The target is an alcohol dehydrogenase catalytic domain-containing protein from Streptomycetaceae.

Target sequence: MKAIVISAHGGPEVLTVTELPDPVPTDGEVLIRVKAFGLNHAEAYMRSGAWGQVAAVPGIECAGLVEADPSGTLAAGTKVVAILGGMGRTRNGSYAELVTVPAANVAAV

Starting minibinder sequence: DEDVYVVPYNKKGVDILFVKTKKGVQIFILIAGQTLEELAELVKDFQENEEEYYEEGEKLLEKNKDKWKDYKKFFLYLIFNN

Modelled complex:
Amino acid sequence: MKAIVISAHGGPEVLTVTELPDPVPTDGEVLIRVKAFGLNHAEAYMRSGAWGQVAAVPGIECAGLVEADPSGTLAAGTKVVAILGGMGRTRNGSYAELVTVPAANVAAV
Amino acid sequence: DEDVYVVPYNKKGVDILFVKTKKGVQIFILIAGQTLEELAELVKDFQENEEEYYEEGEKLLEKNKDKWKDYKKFFLYLIFNN
């Protein structure tokens, strides 16, 4: 799937669209097909390297459709919002077609 | 559950939502048939011109604050019905 990736620390030009493997949700995670993602000051700091170690794909929040939920709690196609849960910092974030997020950080809407 | 204000905006063919909350202005990009490459160009423009985006968002939100009384419903409609 395609994602916006931080290729190196620097100015905005280091953001590149890259083909990545589809993320696979583990137990306790939900796979979301992103329909909207938030823009924040934090992503610029992540891109610049000011926040130290961050994920290759930025973005700390999104809205989308459940693609898969291994727990079976949320049906595919469920409308959800997700915030934090490590997106953009400890896991690849929401600037992508697909994202995985801990179930605790996902809410049906 | 809180009152939020939402104004849609389009720049360079990309659909954007400005959202006013108690914490300030938030900005969302909608994935509405554009390529991720087109969305990335707007992300770059945002990161180079953040203050201009927030200033434009604040102006539009203030101008339209009385038009968007069920903003949660409208926000979700815009995201999921494109």

All structures and shifts in binding were computed, and none was checked by experiment.

The first mutant carried methionine in place of binder Phe28, glutamine for Leu30, leucine for Glu37 and phenylalanine for Tyr54. Predicted affinity was lower than for the starting design, which remained the parent sequence. Met28 no longer reached target Glu61, and the uncharged Leu37 gave up a salt bridge to target Lys2.

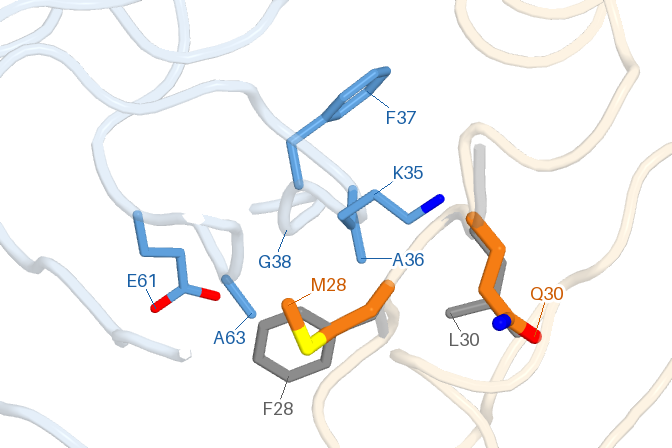
Met28 and Gln30 near target Lys35, Phe37 and Glu61, with old side chains gray, new ones orange and target residues blue. These views use one predicted model apiece and draw its polar contacts as dashes; the text follows the consensus of the predictions, so the two can differ.

With lysine in place of Gln34, valine for Leu36 and glutamate for Gln47, predicted affinity was higher, and this mutant became the parent sequence. In the first helix, Glu47 turned a hydrogen bond to target Arg47 into a salt bridge, a plausible source of the gain. Val36 traded target Ile4 for Glu97, while Lys34 made no steady contact.

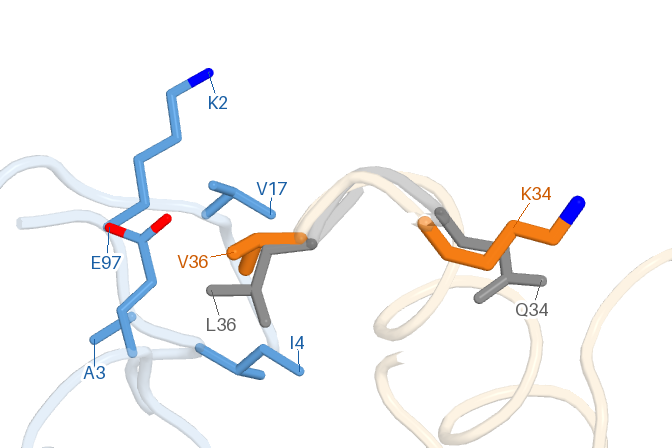
Val36 and Lys34, shown with target Lys2, Ile4, Val17 and Glu97.

Glycine in place of Leu30, leucine for Tyr54 and serine for Ile79 gave much lower predicted affinity and were discarded. The small, polar Ser79 lost the third helix's packing against target Lys35, Ala36 and Ala63, and the neighboring Phe80 also shed contacts. Glycine may additionally have loosened the binder's third strand.

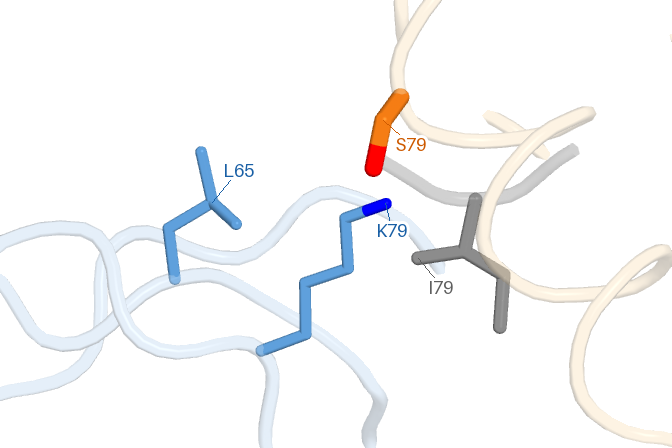
Serine in place of Ile79 near target Leu65 and Lys79, with the old binder overlaid on the new pose.

Threonine in place of Ile31, leucine for Val36 and tyrosine for Phe46 left predicted affinity about the same, so the parent sequence stayed. Thr31 added hydrogen bonds to the target backbone at Val34 and Lys35, and Leu36 regained target Ile4 at the expense of Glu97. Tyr46 lost target Asn40.

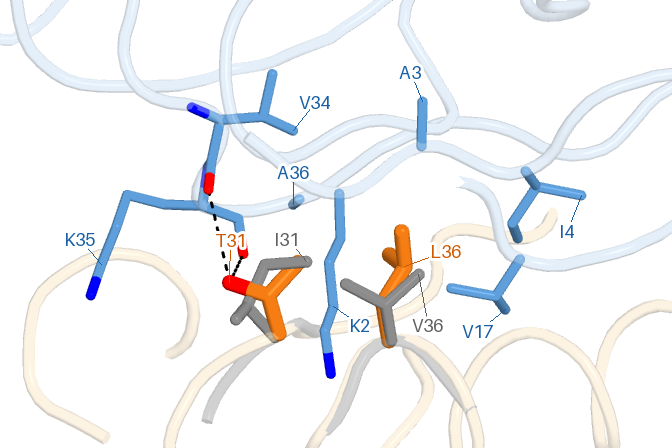
Leu36 and Thr31 with target Ile4, Val17, Val34 and Lys35.

Leucine in place of Ile31, glutamate for Ala32, isoleucine for Val36 and phenylalanine for Leu76 produced higher predicted affinity and a new parent sequence. In the loop, Leu31 extended its packing to target Ala36, and Glu32 formed a salt bridge with target Lys35. Ile36 exchanged target Ala3 for Ile4, while the larger Phe76 reached target Val81 as well as Val109. Any of these could have contributed.

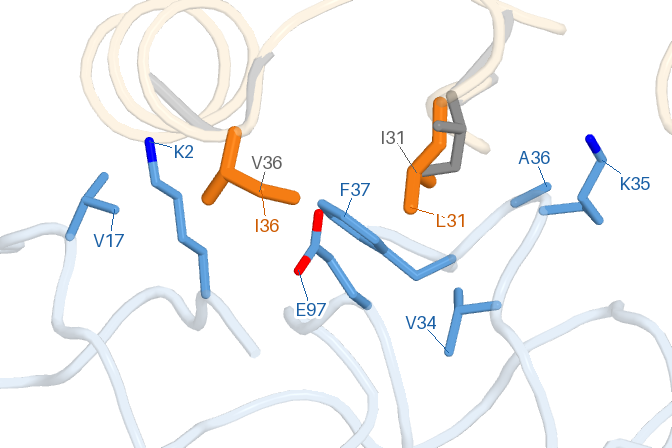
Leu31 and Ile36 with target Val17, Val34, Lys35, Phe37 and Glu97.

The next mutant had alanine in place of Phe18, proline for Leu30, valine for Leu31 and isoleucine for Phe76. Its predicted affinity was far lower, and it was dropped. The shorter Val31 lost target Val34 and Ala36, and Ile76 left target Val81 and Val109 for Lys79. Proline, lacking an amide hydrogen, probably also suited the strand poorly.

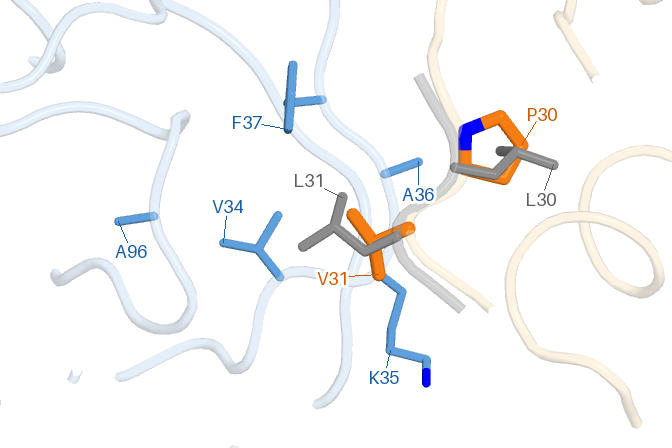
Val31 and Pro30 beside target Val34, Lys35, Ala36 and Phe37.

For leucine in place of Glu32, arginine for Glu37 and leucine for Lys44, predicted affinity was much lower, and the parent sequence stood. The salt bridges to target Lys35 and Lys2 both disappeared, and Arg37 put a positive charge near the latter. Closer packing of Leu44 on target Leu15 apparently did not compensate.

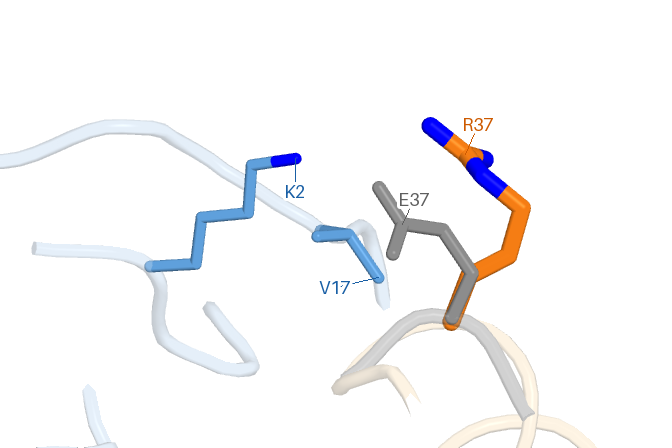
Arginine in place of Glu37, with target Lys2 and Val17.

Leucine in place of Ile27, serine for Glu32, arginine for Gly33 and isoleucine for Val43 led to far lower predicted affinity and were not kept. Ser32 could not maintain the salt bridge to target Lys35, and Ile43 shifted from target Leu15 to Leu39. Arg33 found no partner and may have strained a loop that favored glycine.

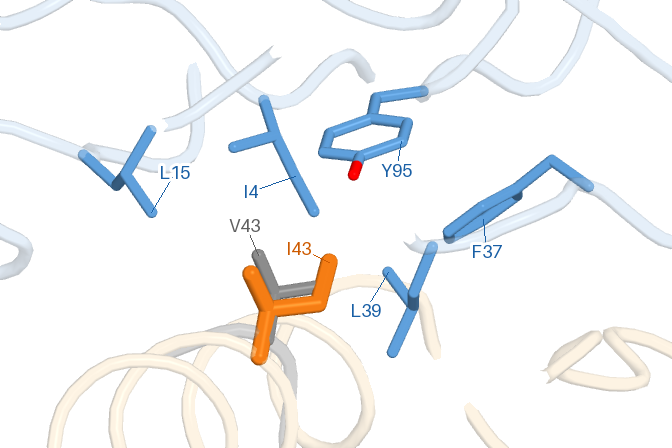
Isoleucine in place of Val43, amid target Leu15, Phe37, Leu39 and Tyr95.

With lysine in place of Gln26 and leucine for both Ile27 and Ile29, predicted affinity was essentially unchanged, as was the parent sequence. Both leucines preserved the strand's backbone hydrogen bonds to target Leu39 and Phe37. Lys26 gained a salt bridge to target Glu61, but Leu27 lost side-chain packing on target Leu39.

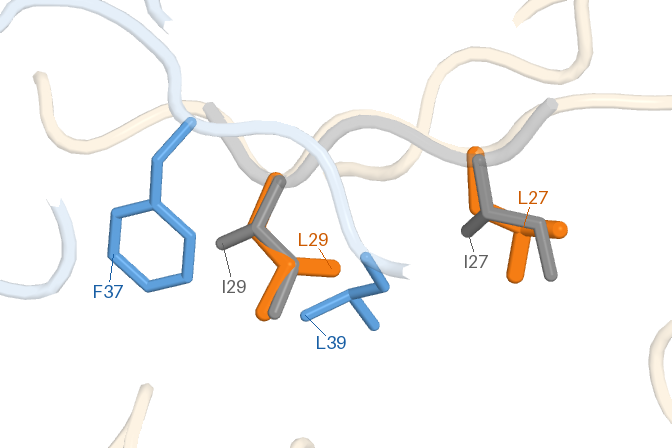
Leu29 and Leu27 alongside target Phe37 and Leu39.

Glutamine in place of Glu32, leucine for Phe46 and tyrosine for Glu47 gave lower predicted affinity and were set aside. Leu46 still lay against target Leu39, but the salt bridges to target Lys35 and Arg47 were gone. Tyr47 instead touched target Pro12 and hydrogen-bonded to Tyr95, seemingly an inadequate exchange.

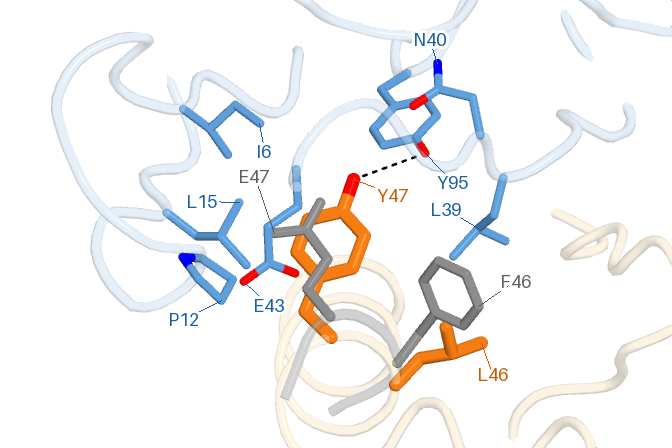
Tyr47 and Leu46 with target Pro12, Leu39 and Tyr95.

Another mutant combined methionine in place of Leu39 with tryptophan for each of Val43, Phe76 and Phe80. Predicted affinity was far lower, and it was discarded. No reliable binding pose emerged, so individual contacts could not be judged. The bulky indole rings may have overcrowded surfaces that had accommodated smaller side chains.

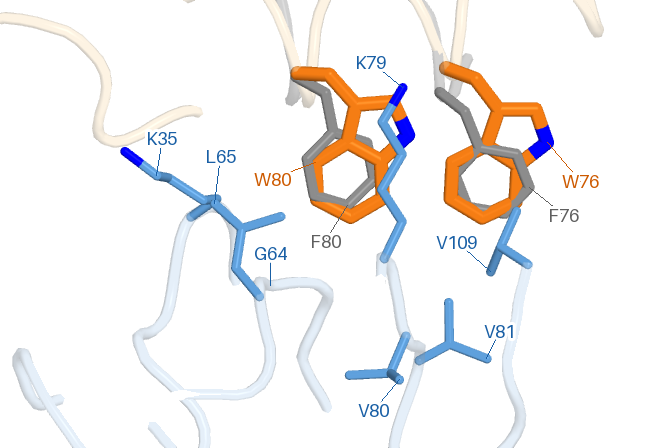
Trp80 and Trp76, shown with target Leu65, Lys79, Val81 and Val109.

Proline in place of Leu30, glutamine for Glu47 and alanine for Gly57 resulted in much lower predicted affinity, leaving the parent sequence as it was. Gln47 reduced the salt bridge with target Arg47 to a hydrogen bond. The unchanged Glu32 also lost its bridge to target Lys35, perhaps because proline distorted the adjoining strand.

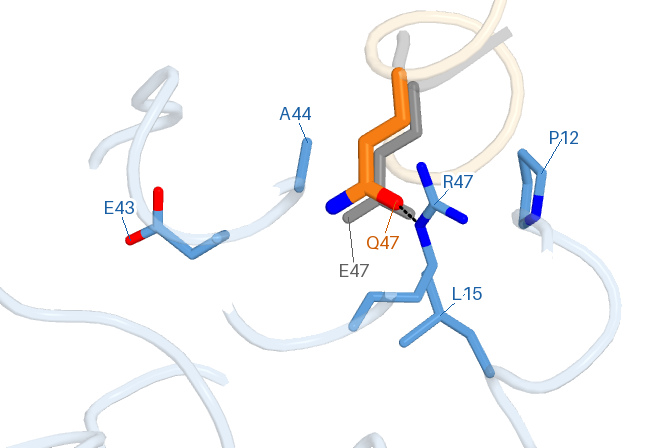
Glutamine in place of Glu47, near target Ala44 and Arg47.

With isoleucine in place of Phe28, arginine for Glu32 and tyrosine for Phe80, predicted affinity was lower, and the mutant was dropped. Ile28 only grazed the target strand, and Arg32 could not pair with the like-charged target Lys35. Tyr80 hydrogen-bonded to the backbone of target Val80 and reached Val109, but lost Lys35.

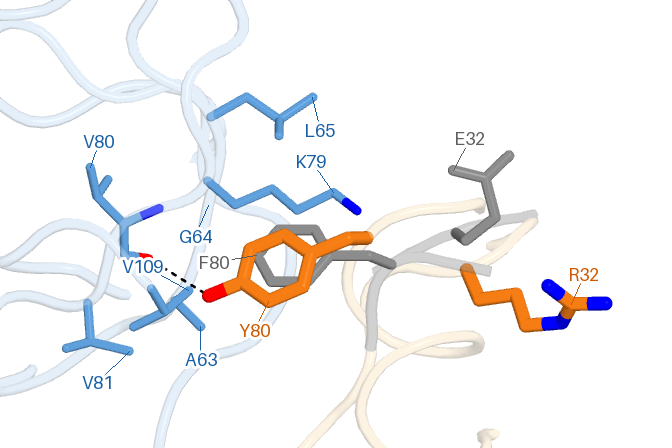
Tyr80 and Arg32, shown with target Leu65, Lys79, Val80 and Val109.

Leucine in place of both Ile27 and Ile29, with lysine for Asp66, gave higher predicted affinity and became the parent sequence. The strand pairing persisted and binder Leu39 settled against target Phe37, but both had also been true of the earlier, neutral mutant with these leucines. Lys66 had no steady target partner, so the contacts did not explain the gain.

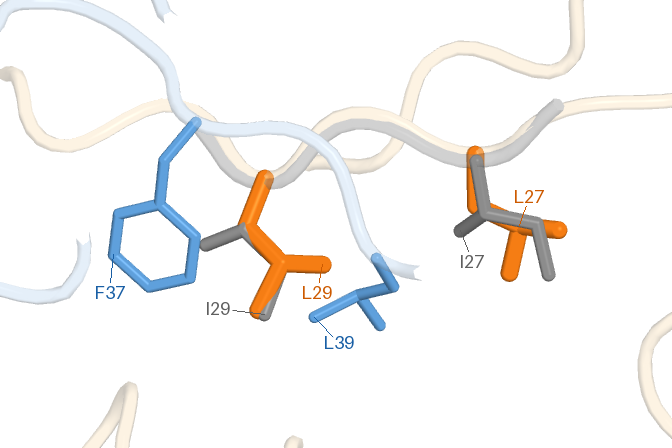
Leucines in place of Ile29 and Ile27, with target Phe37 and Leu39.

For valine in place of Leu29, tyrosine for Leu39 and serine for Val43, predicted affinity was far lower, and none was retained. Val29 and Tyr39 kept their predecessors' contacts, whereas Ser43 lost the packing on target Phe37 and Tyr95. A small hydroxyl side chain was probably a poor match for these aromatic rings.

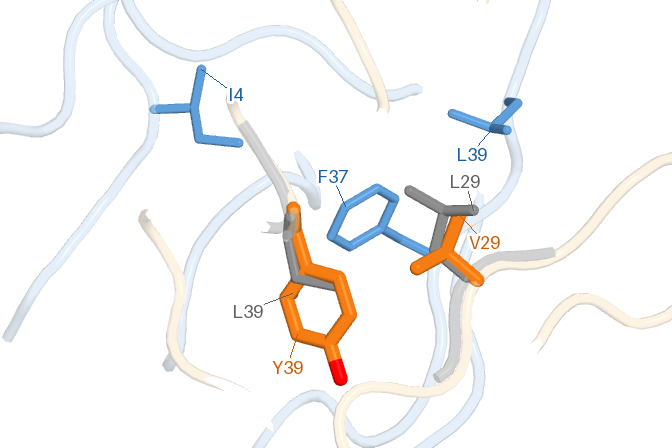
Val29 and Tyr39 near target Ile4, Phe37 and Leu39.

Phenylalanine in place of Leu29, aspartate for Glu37 and tryptophan for Phe80 yielded much lower predicted affinity and were discarded. Contacts offered little explanation: Phe29 and Trp80 kept the same partners, and Asp37 still bridged to target Lys2. Binder Ile36 did lose target Ile4, and the larger rings may have introduced strain.

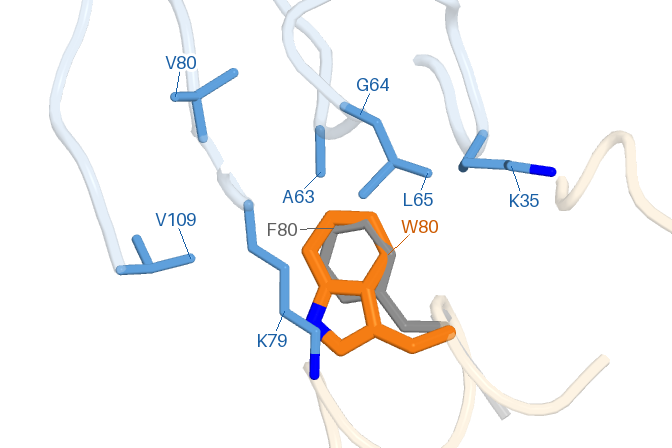
Tryptophan in place of Phe80, against target Lys35, Ala63, Leu65 and Lys79.

With aspartate in place of Leu30, methionine for Leu31 and tyrosine for Ile36, predicted affinity was far lower, and the parent sequence stayed. Met31 kept the same partners and Tyr36 added hydrogen bonds to the target backbone at Ala96 and Glu97, but binder Glu37 lost its bridge to target Lys2. Asp30 scarcely met the target and may have destabilized the binder's strand.

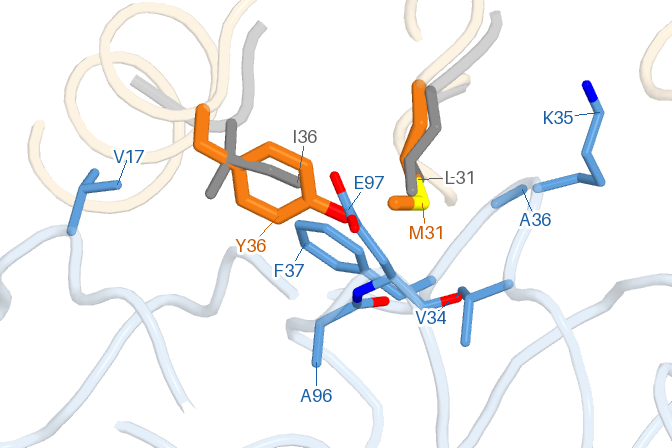
Tyr36 and Met31 with target Lys35, Phe37, Ala96 and Glu97.

Isoleucine in place of Gln26, tyrosine for Phe28 and arginine for Lys44 gave higher predicted affinity and were kept. Ile26 packed against target Glu61, and Tyr28 hydrogen-bonded to it while giving up target Phe37. Arg44 stayed against target Pro12 and Leu15 and added a hydrogen bond to the latter's backbone. Their separate contributions were not resolved.

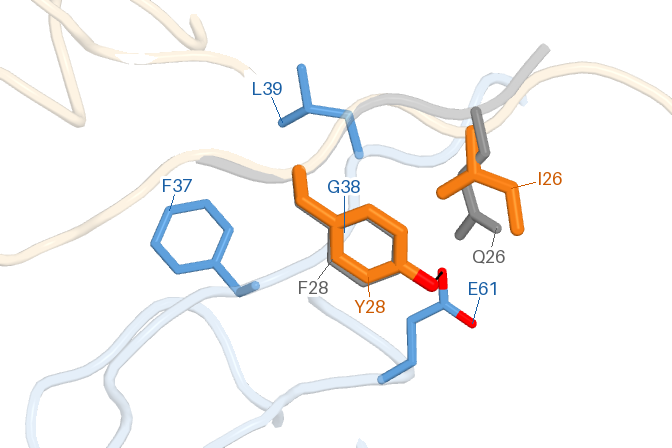
Tyr28 and Ile26 with target Phe37, Gly38, Leu39 and Glu61.

This mutant was the best overall, with a confidently modelled interface and far higher predicted affinity than the starting design.

Final sequence: DEDVYVVPYNKKGVDILFVKTKKGVILYLLLEGKTIEELAELVRDFEENEEEYYEEGEKLLEKNKKKWKDYKKFFFYLIFNN

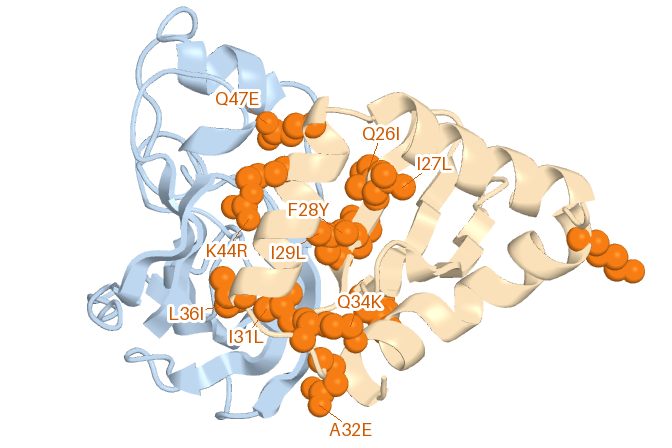
The final complex, with the target pale blue, the binder pale orange and side chains that differ from the start as orange spheres.

The predictions favored a binder whose residues 27, 29 and 31 paired through the backbone with target Leu39, Phe37 and Lys35. Leucine suited all three, alongside an aromatic residue at 28 facing target Glu61. The helices supplied hydrophobic packing: a medium aliphatic side chain at 36 against target Val17, valine at 43 against target Phe37 and Tyr95, and Phe76, Ile79 and Phe80 across target Ala63, Leu65, Val81 and Val109. Glutamates at binder positions 32, 37 and 47 complemented target Lys35, Lys2 and Arg47.

Because changes always came in groups, the warnings are inferences. The predictions disfavored removing those negative charges, putting serine at 43 or 79, and introducing tryptophan at 43, 76 or 80. Every mutant that replaced binder Leu30 also had lower predicted affinity, suggesting that this residue supported the binder's fold despite hardly meeting the target.